The starting design is a 118-residue nanobody that rests all three binding loops (CDR1 to CDR3) and part of its framework against an AraC effector-binding domain-containing protein from Bacillaceae.

Target: MKTRFETIEEFWVTGYKYVGSTAEIPQIWDKLNATLTTENISVETFYGVCVDFDREGKLHYIAGIQDLAEGSDREKVKIEAGRYIVATVEGGIPGIKPTFQALHERSDIQFRFSPNFEKYIYPVGATEDVIEVWMPIE

Starting nanobody: QVQLVESGGGLVQAGGSLRLSCAASRSDYKFLYVGWYRQAPGKQRELVADIYINGNTNYADSVKGRFTIARDNAKNTAYLQMNSLKPEDTAVYYCNARITDSPPSRLWGQGTQVTVSS

This is the structural model for those sequences.
């Protein structure tokens, strides 16, 4: 598993919020996709943000992009400035969960309580997509 | 799952025209981006033309003025109109698209041969 450390400034992701189990996350991407097609929005990078777990144990997740205008059914989340461990996902979307699990098993890392995220990068001219997992660290 | 279906390749004499088509195998997938790439024997794959959902297009210098990329949203299809073909346009042409999968995903077609005889 290829990893690196990054220190970044804060930024914002705007998109559509899902609350529930991880099994139904794909449905929220349909909503973002509809917006992209209806509004003719072209971007190279998409974000899946694991915001938090609520007191009922449900995941709060946002599928979004950086430069989407706010609206009544859209949510905005801050990605905090600081240090992150970044892992390149292998095996496509099915590789995301194992990648998070492998990072959590690292004994040399102290995780920070802050949103983590998936970064989907679709470079023009590339032969393959890039999926990264970003976890905040101390 | 969903695949890209390319058509329209073949053999043509120099100065002729061909129209390549690229469609998703399932109609519920929309194109966010479509690009045509080509690869001649012994060369690296190169971008020929692309079109973004916002209407922006790009063309390789070697095809400007001869090739036109377009998309038909009603048919969920992208086209590459290739005019004034030259022997150096001979290559396998590949469609590359970003589609509205969940999350959006990239697909490559299997390629279609274009051969331009002198």
């Amino acid at each position: 598993m290829k990893t690196r450390f990054e220190t970044i400034e804060e930024f914002w992701v705007t998109g559509y919020k899902y609350v529930g189990s991880t099994a139904e996350i794909p449905q929220i991407w349909d909503k973002l996709n509809a917006t992209l097609t209806t509004e003719n929005i072209s971007v190279e990078t998409f974000y899946g943000v694991c915001v938090d777990f609520d007191r009922e144990g449900k995941l709060h997740y946002i599928a979004g992009i950086q430069d989407l205008a706010e609206g009544s059914d859209r949510e905005k989340v801050k990605i905090e400035a600081g240090r992150y461990i970044v892992a390149t996902v292998e095996g496509g979307i099915p590789g995301i969960k194992p990648t998070f699990q492998a990072l959590h098993e690292r004994s040399d890392i102290q995780f920070r309580f802050s949103p983590n995220f998936e970064k989907y990068i679709y470079p023009v001219g590339a032969t393959e997509d890039v999926i990264e997992v970003w976890m905040p660290i101390e | 799952q969903v695949q890209l279906v390319e058509s329209g390749g073949g053999l043509v004499q120099a100065g002729g025209s061909l129209r390549l088509s690229c469609a998703a195998s399932r109609s519920d997938y929309k194109f966010l981006y479509v690009g045509w790439y080509r690869q001649a024997p012994g060369k690296q794959r190169e971008l020929v033309a692309d079109i973004y959902i916002n209407g922006n297009t790009n063309y390789a210098d070697s095809v400007k003025g001869r090739f036109t990329i377009a998309r038909d949203n009603a048919k969920n299809t992208a086209y590459l109109q290739m005019n004034s073909l030259k022997p150096e346009d001979t290559a396998v042409y590949y469609c590359n698209a970003r589609i509205t999968d969940s999350p959006p995903s990239r697909l490559w077609g299997q390629g279609t041969q274009v051969t331009v005889s002198s």

Numbering is sequential along each chain and follows no antibody scheme. CDR1 and CDR2 meet the target around L36 to S42 and at V124, while CDR3 stretches from the helix bearing target W29 and N33 to the loop running from Y122 to D129. Every structure here is modelled, and every effect on binding is predicted from those models, not measured.

Binder D50 in CDR2 only grazes target V124, and D101 in CDR3 hydrogen-bonds through its backbone to target N33. What happens with D50E and D101Y?

Result: Predicted affinity decreases sharply, and the start remains the working design. The mutant cannot be placed reliably on the target, so its contacts cannot tell us whether the longer acid or the bulky ring is responsible.

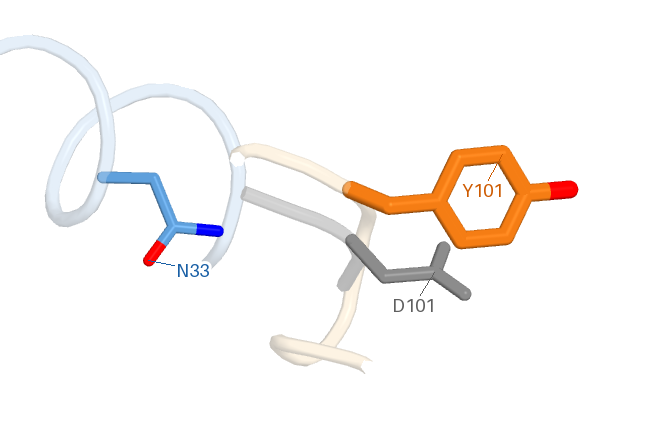
D101Y beside target N33, with the old side chain gray, the new one orange and the target blue. Each close-up shows one of several predicted models, with close polar atoms joined by dashes; the text goes by what most predictions agree on, which may be fewer bonds.

In CDR2, I53 lies against target T37, N40, I41 and S42. What if I53P is paired with D101G, at the backbone link to target N33?

Result: There is a large decrease in predicted affinity, with no dependable pose. Proline may distort CDR2, or glycine may loosen CDR3.

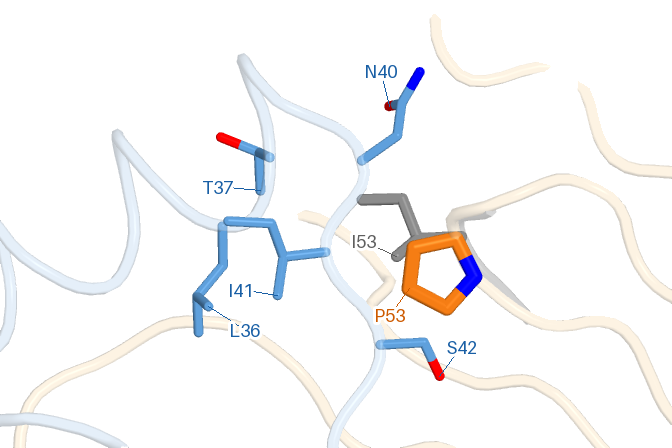
I53P laid onto the earlier pose, near target T37, N40, I41 and S42.

CDR2's N54 touches target S42, while CDR3's S102 touches target P26 and hydrogen-bonds to D30. How do N54L and S102G fare?

Result: Predicted affinity decreases steeply, and the binding mode is uncertain. Both substitutions remove polar groups beside polar target residues, which may be the cost.

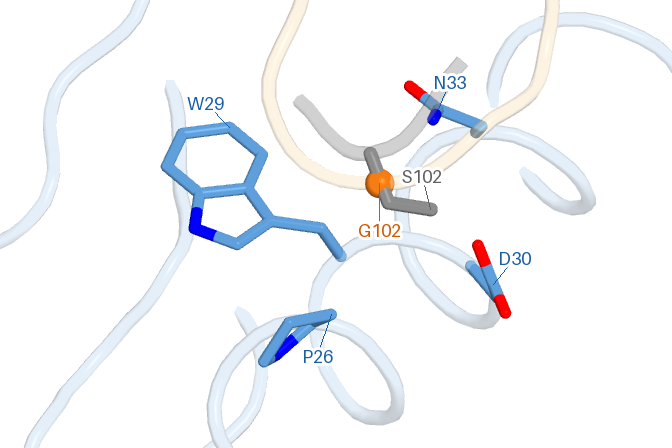
S102G with target P26, W29, D30 and N33.

Within CDR3, T100 contacts target N33 and bonds to it through the backbone. Binder R106 forms a salt bridge with target D129 and hydrogen-bonds to the backbone of Y122 and P123. What do T100D and R106Y do?

Result: Predicted affinity decreases greatly, and no clear pose emerges. Adding an acid while removing a positive charge plausibly suits this surface poorly, given target D30, E44 and D129.

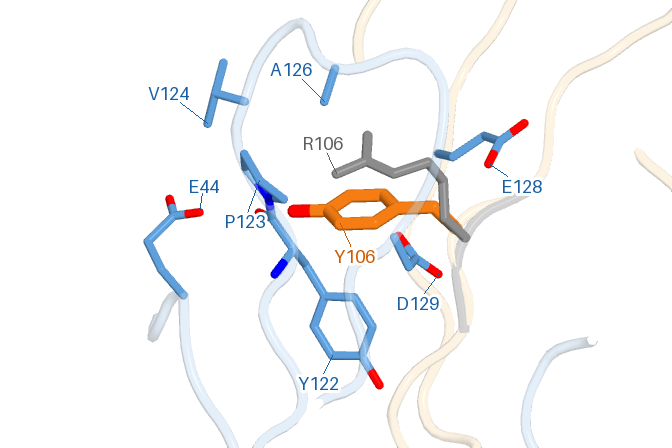
R106Y laid onto the earlier pose, near target Y122, P123 and D129.

Binder Y52 in CDR2 spans target S42 and V124, and its neighbour I53 covers target T37 and N40 to S42. What should we expect from Y52W with I53N?

Result: A plain decrease in predicted affinity follows. Without a trustworthy pose, we can only suppose that tryptophan crowds the site or that asparagine packs less well than isoleucine.

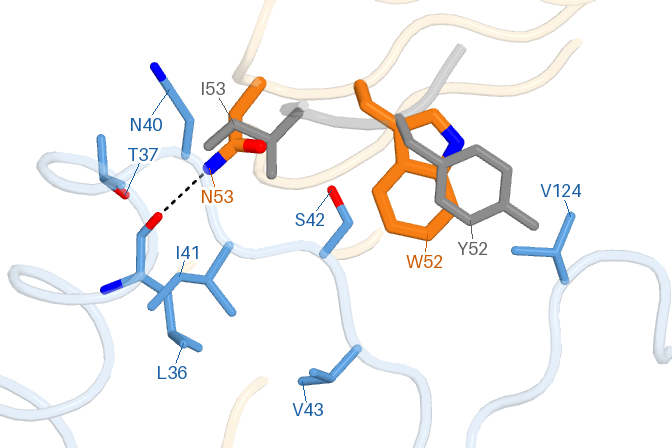
Y52W and I53N among target T37, N40, S42 and V124.

CDR3's P103 nestles against target W29, I93 and Y120. Next to it, P104 meets target W29 and F46, with a backbone hydrogen bond to Y122. Where do P103A and P104T lead?

Result: Predicted affinity decreases heavily, and the mutant finds no convincing placement. The prolines probably both stiffen the loop and fill this largely aromatic patch, though their separate shares are unknown.

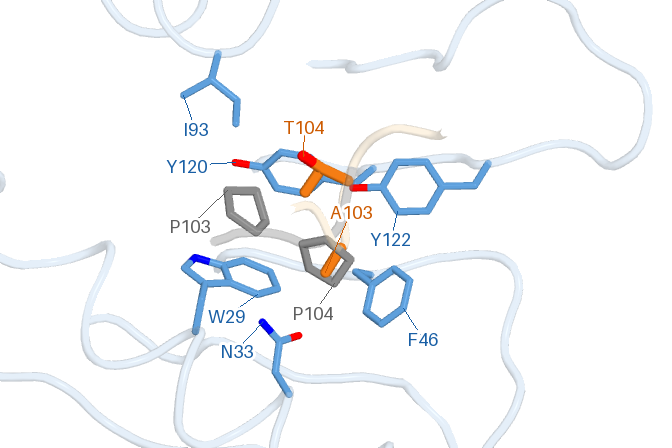
P103A and P104T laid onto the earlier pose, with target W29, F46, I93, Y120 and Y122.

Return to binder Y52, between target S42 and V124, and binder I53, beside target T37. How about Y52N and I53L?

Result: The decrease in predicted affinity is large, and the pose is unresolved. Losing the ring may leave a gap, and leucine, although still hydrophobic, branches differently from isoleucine.

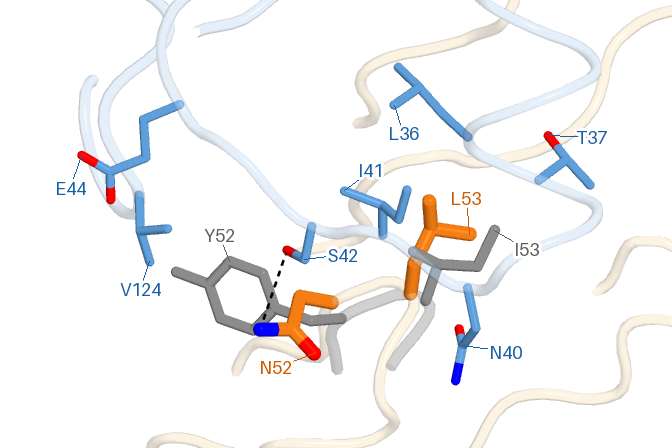
Y52N and I53L near target T37, N40, S42 and V124.

R98 in CDR3 pairs with target E44, leans on Y122 and hydrogen-bonds to the backbone of V43 and Y122. What if R98L comes with N54L, at the contact with target S42?

Result: Predicted affinity decreases sharply, leaving no reliable contacts to read. N54L has now appeared in two poor mutants, which casts suspicion on it without isolating it.

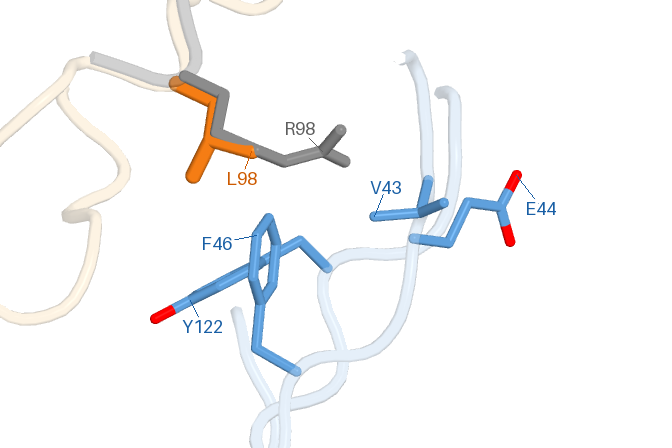
R98L with target V43, E44, F46 and Y122.

CDR1's Y33 rests on target V124. What comes of Y33V together with R98K, which shortens the positive side chain facing target E44 and Y122?

Result: Predicted affinity is about unchanged, so the start is still the working design. V33 has no steady partner, and K98 keeps only the packing against target Y122, while framework Y37 gains contact and a hydrogen bond with the backbone of target A126. Either that gain compensates, or the polar bonds of R98 are worth less than they appear.

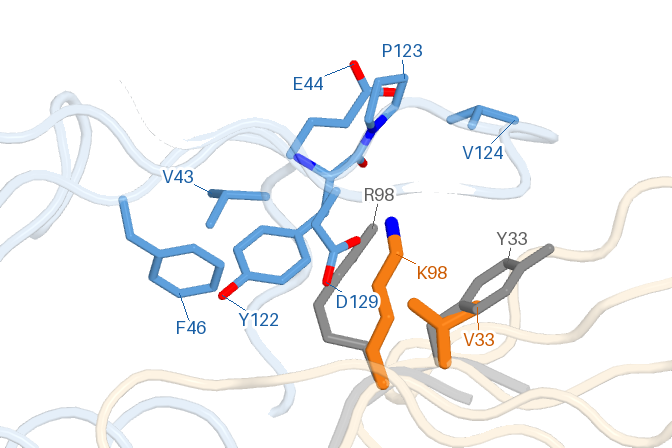
Y33V and R98K near target V43, E44, Y122 and V124.

Now take R98Y, at the same salt bridge to target E44, and T100S, which trims a methyl group from the residue against target N33. Which way does this mutant go?

Result: Predicted affinity decreases by a wide margin, with no settled pose. A rigid ring may fit badly at 98, or threonine's branch may help shape CDR3.

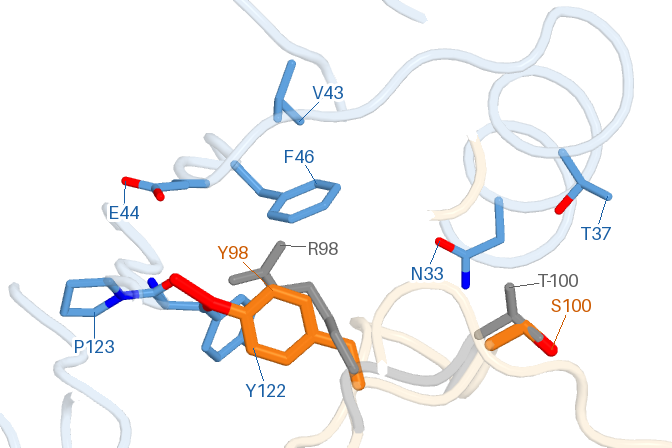
R98Y and T100S with target N33, E44, F46 and Y122.

Consider again binder N54, on target S42, and binder S102, on target P26 and D30. What do N54D and S102N bring?

Result: Predicted affinity increases, and this mutant becomes the working design. D54 only brushes target N40 and S42. N102 keeps serine's partners, adds a hydrogen bond to the backbone of target D30 and reaches W29. The longer polar side chain looks the likelier contributor, but neither substitution is tested alone.

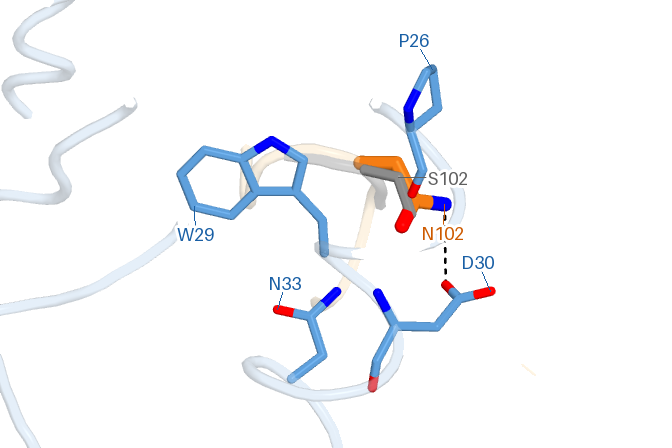
S102N beside target P26, W29, D30 and N33.

In this working design, binder Y52 touches target S42, while binder R98 bonds to the backbone of target V43 and lies against F46 and Y122. What is the effect of Y52F and R98L?

Result: The pair increases predicted affinity, and both substitutions are carried forward. F52 contacts target S42 and V124, and L98 stays against target F46 and Y122. Binder Y33 regains target V124, and binder Y37 regains its packing and hydrogen bond with target G125. Leucine may suit these aromatic neighbours by covering them without burying a charge. Its earlier poor showing therefore probably reflects N54L or the different background.

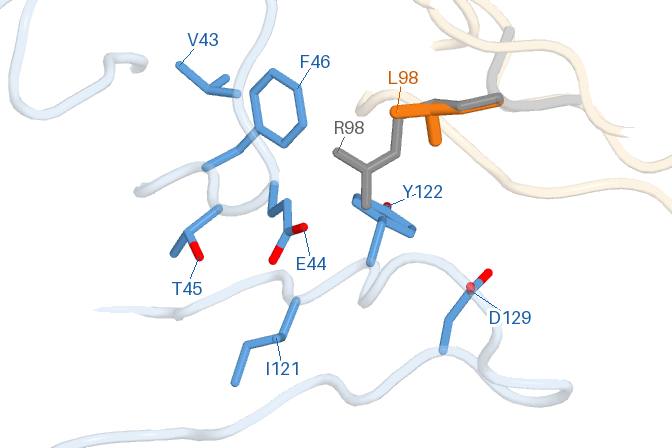
R98L among target V43, E44, F46 and Y122.

Binder T100 still holds target N33, and binder P103 sits among target W29, I93 and Y120. What follows from T100S and P103V?

Result: Predicted affinity decreases greatly, no credible pose is found, and the working design stands. Each position has been changed in another poor mutant, so either substitution could be disturbing the shape of CDR3.

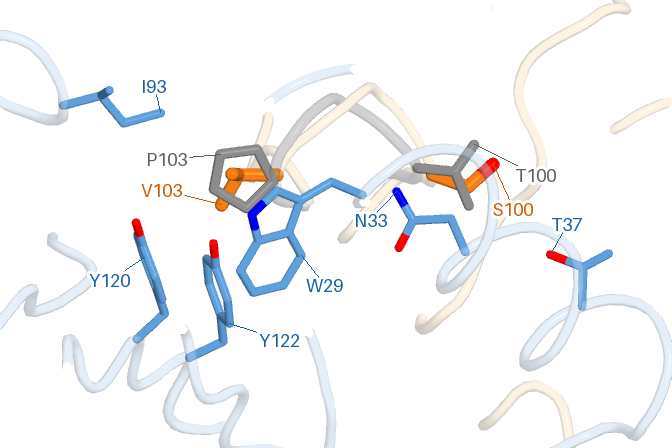
T100S and P103V with target W29, N33, I93 and Y120.

Binder Y33 lays its ring on target V124. What does Y33R do on its own?

Result: A large increase in predicted affinity brings Y33R into the working design. R33 lies against target Y122 and hydrogen-bonds to its backbone. Binder Y37 adds contacts with target A126 and T127, including a bond to the A126 backbone. Meanwhile, binder I53 loses target S42, and binder N102 loses its packing on target P26 and its bond to the D30 backbone. Arginine's reach and hydrogen-bond donors probably secure the target loop well enough to outweigh these losses.

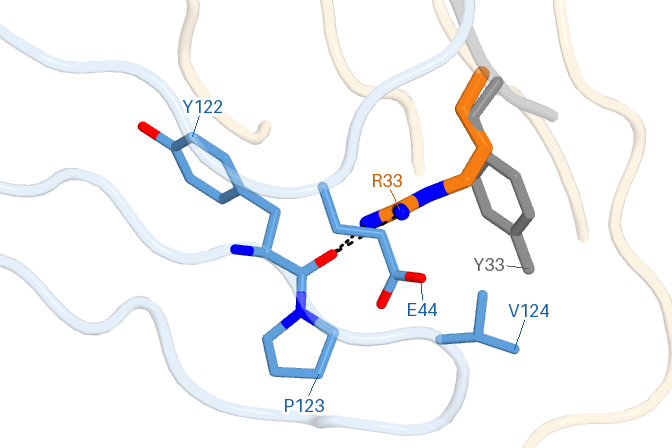
Y33R near target E44, Y122, P123 and V124.

Binder D54 now touches target N40 and hydrogen-bonds to S42 through both backbone and side chain. How does D54S compare?

Result: Predicted affinity holds roughly level, and D54 stays. Serine keeps the bonds to target S42 but loses the N40 contact, suggesting that a small hydrogen-bonding group is enough and the charge is dispensable.

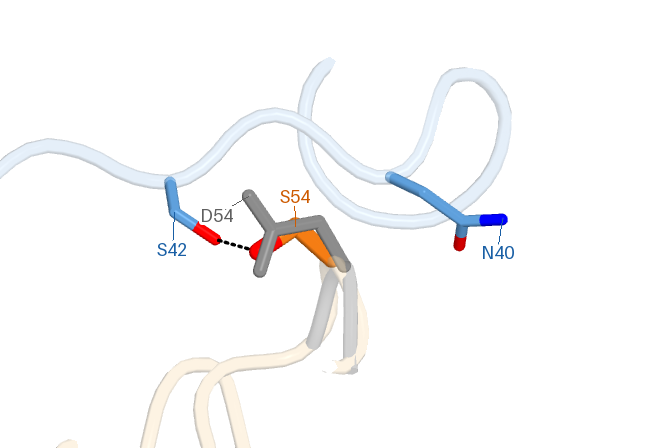
D54S beside target N40 and S42.

The best design overall carries Y33R, Y52F, N54D, R98L and S102N, with a confidently modelled interface and a predicted affinity far above that of the start.

Final nanobody: QVQLVESGGGLVQAGGSLRLSCAASRSDYKFLRVGWYRQAPGKQRELVADIFIDGNTNYADSVKGRFTIARDNAKNTAYLQMNSLKPEDTAVYYCNALITDNPPSRLWGQGTQVTVSS

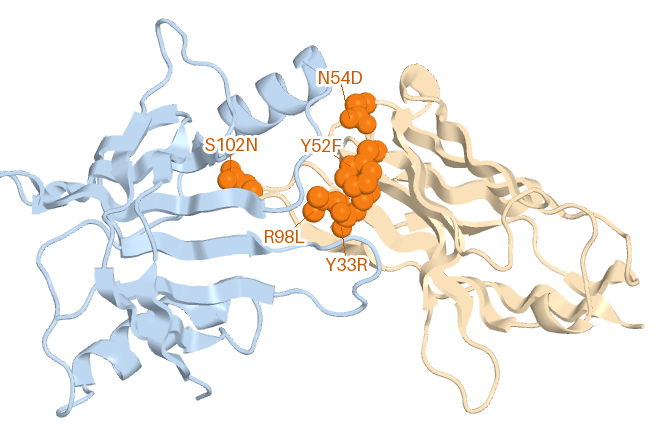
The whole final complex, with the target pale blue, the binder pale orange and the side chains that differ from the start as orange spheres.

What, then, does this target want? The predictions favor a firm hold on its Y122 to D129 loop. Arginine at binder position 33, bonding to the backbone of target Y122, is the one gain traced to a single substitution. Framework Y37 supports it, as does binder R106 paired with target D129. Over the target's aromatic patch of W29, F46, Y120 and Y122, the favored design places nonpolar side chains: leucine at 98 and prolines at 103 and 104. Elsewhere it uses phenylalanine at 52, isoleucine at 53, threonine at 100, asparagine at 102 and a small hydrogen-bonding residue, aspartate or serine, at 54.

The predictions disfavor mutants that replace the CDR3 prolines, I53, T100, D101 or R106, and those with tryptophan or asparagine at 52, leucine at 54, tyrosine at 98 or glycine at 102. All of these warnings come from paired substitutions, so they mark risks without fixing the blame on any single residue.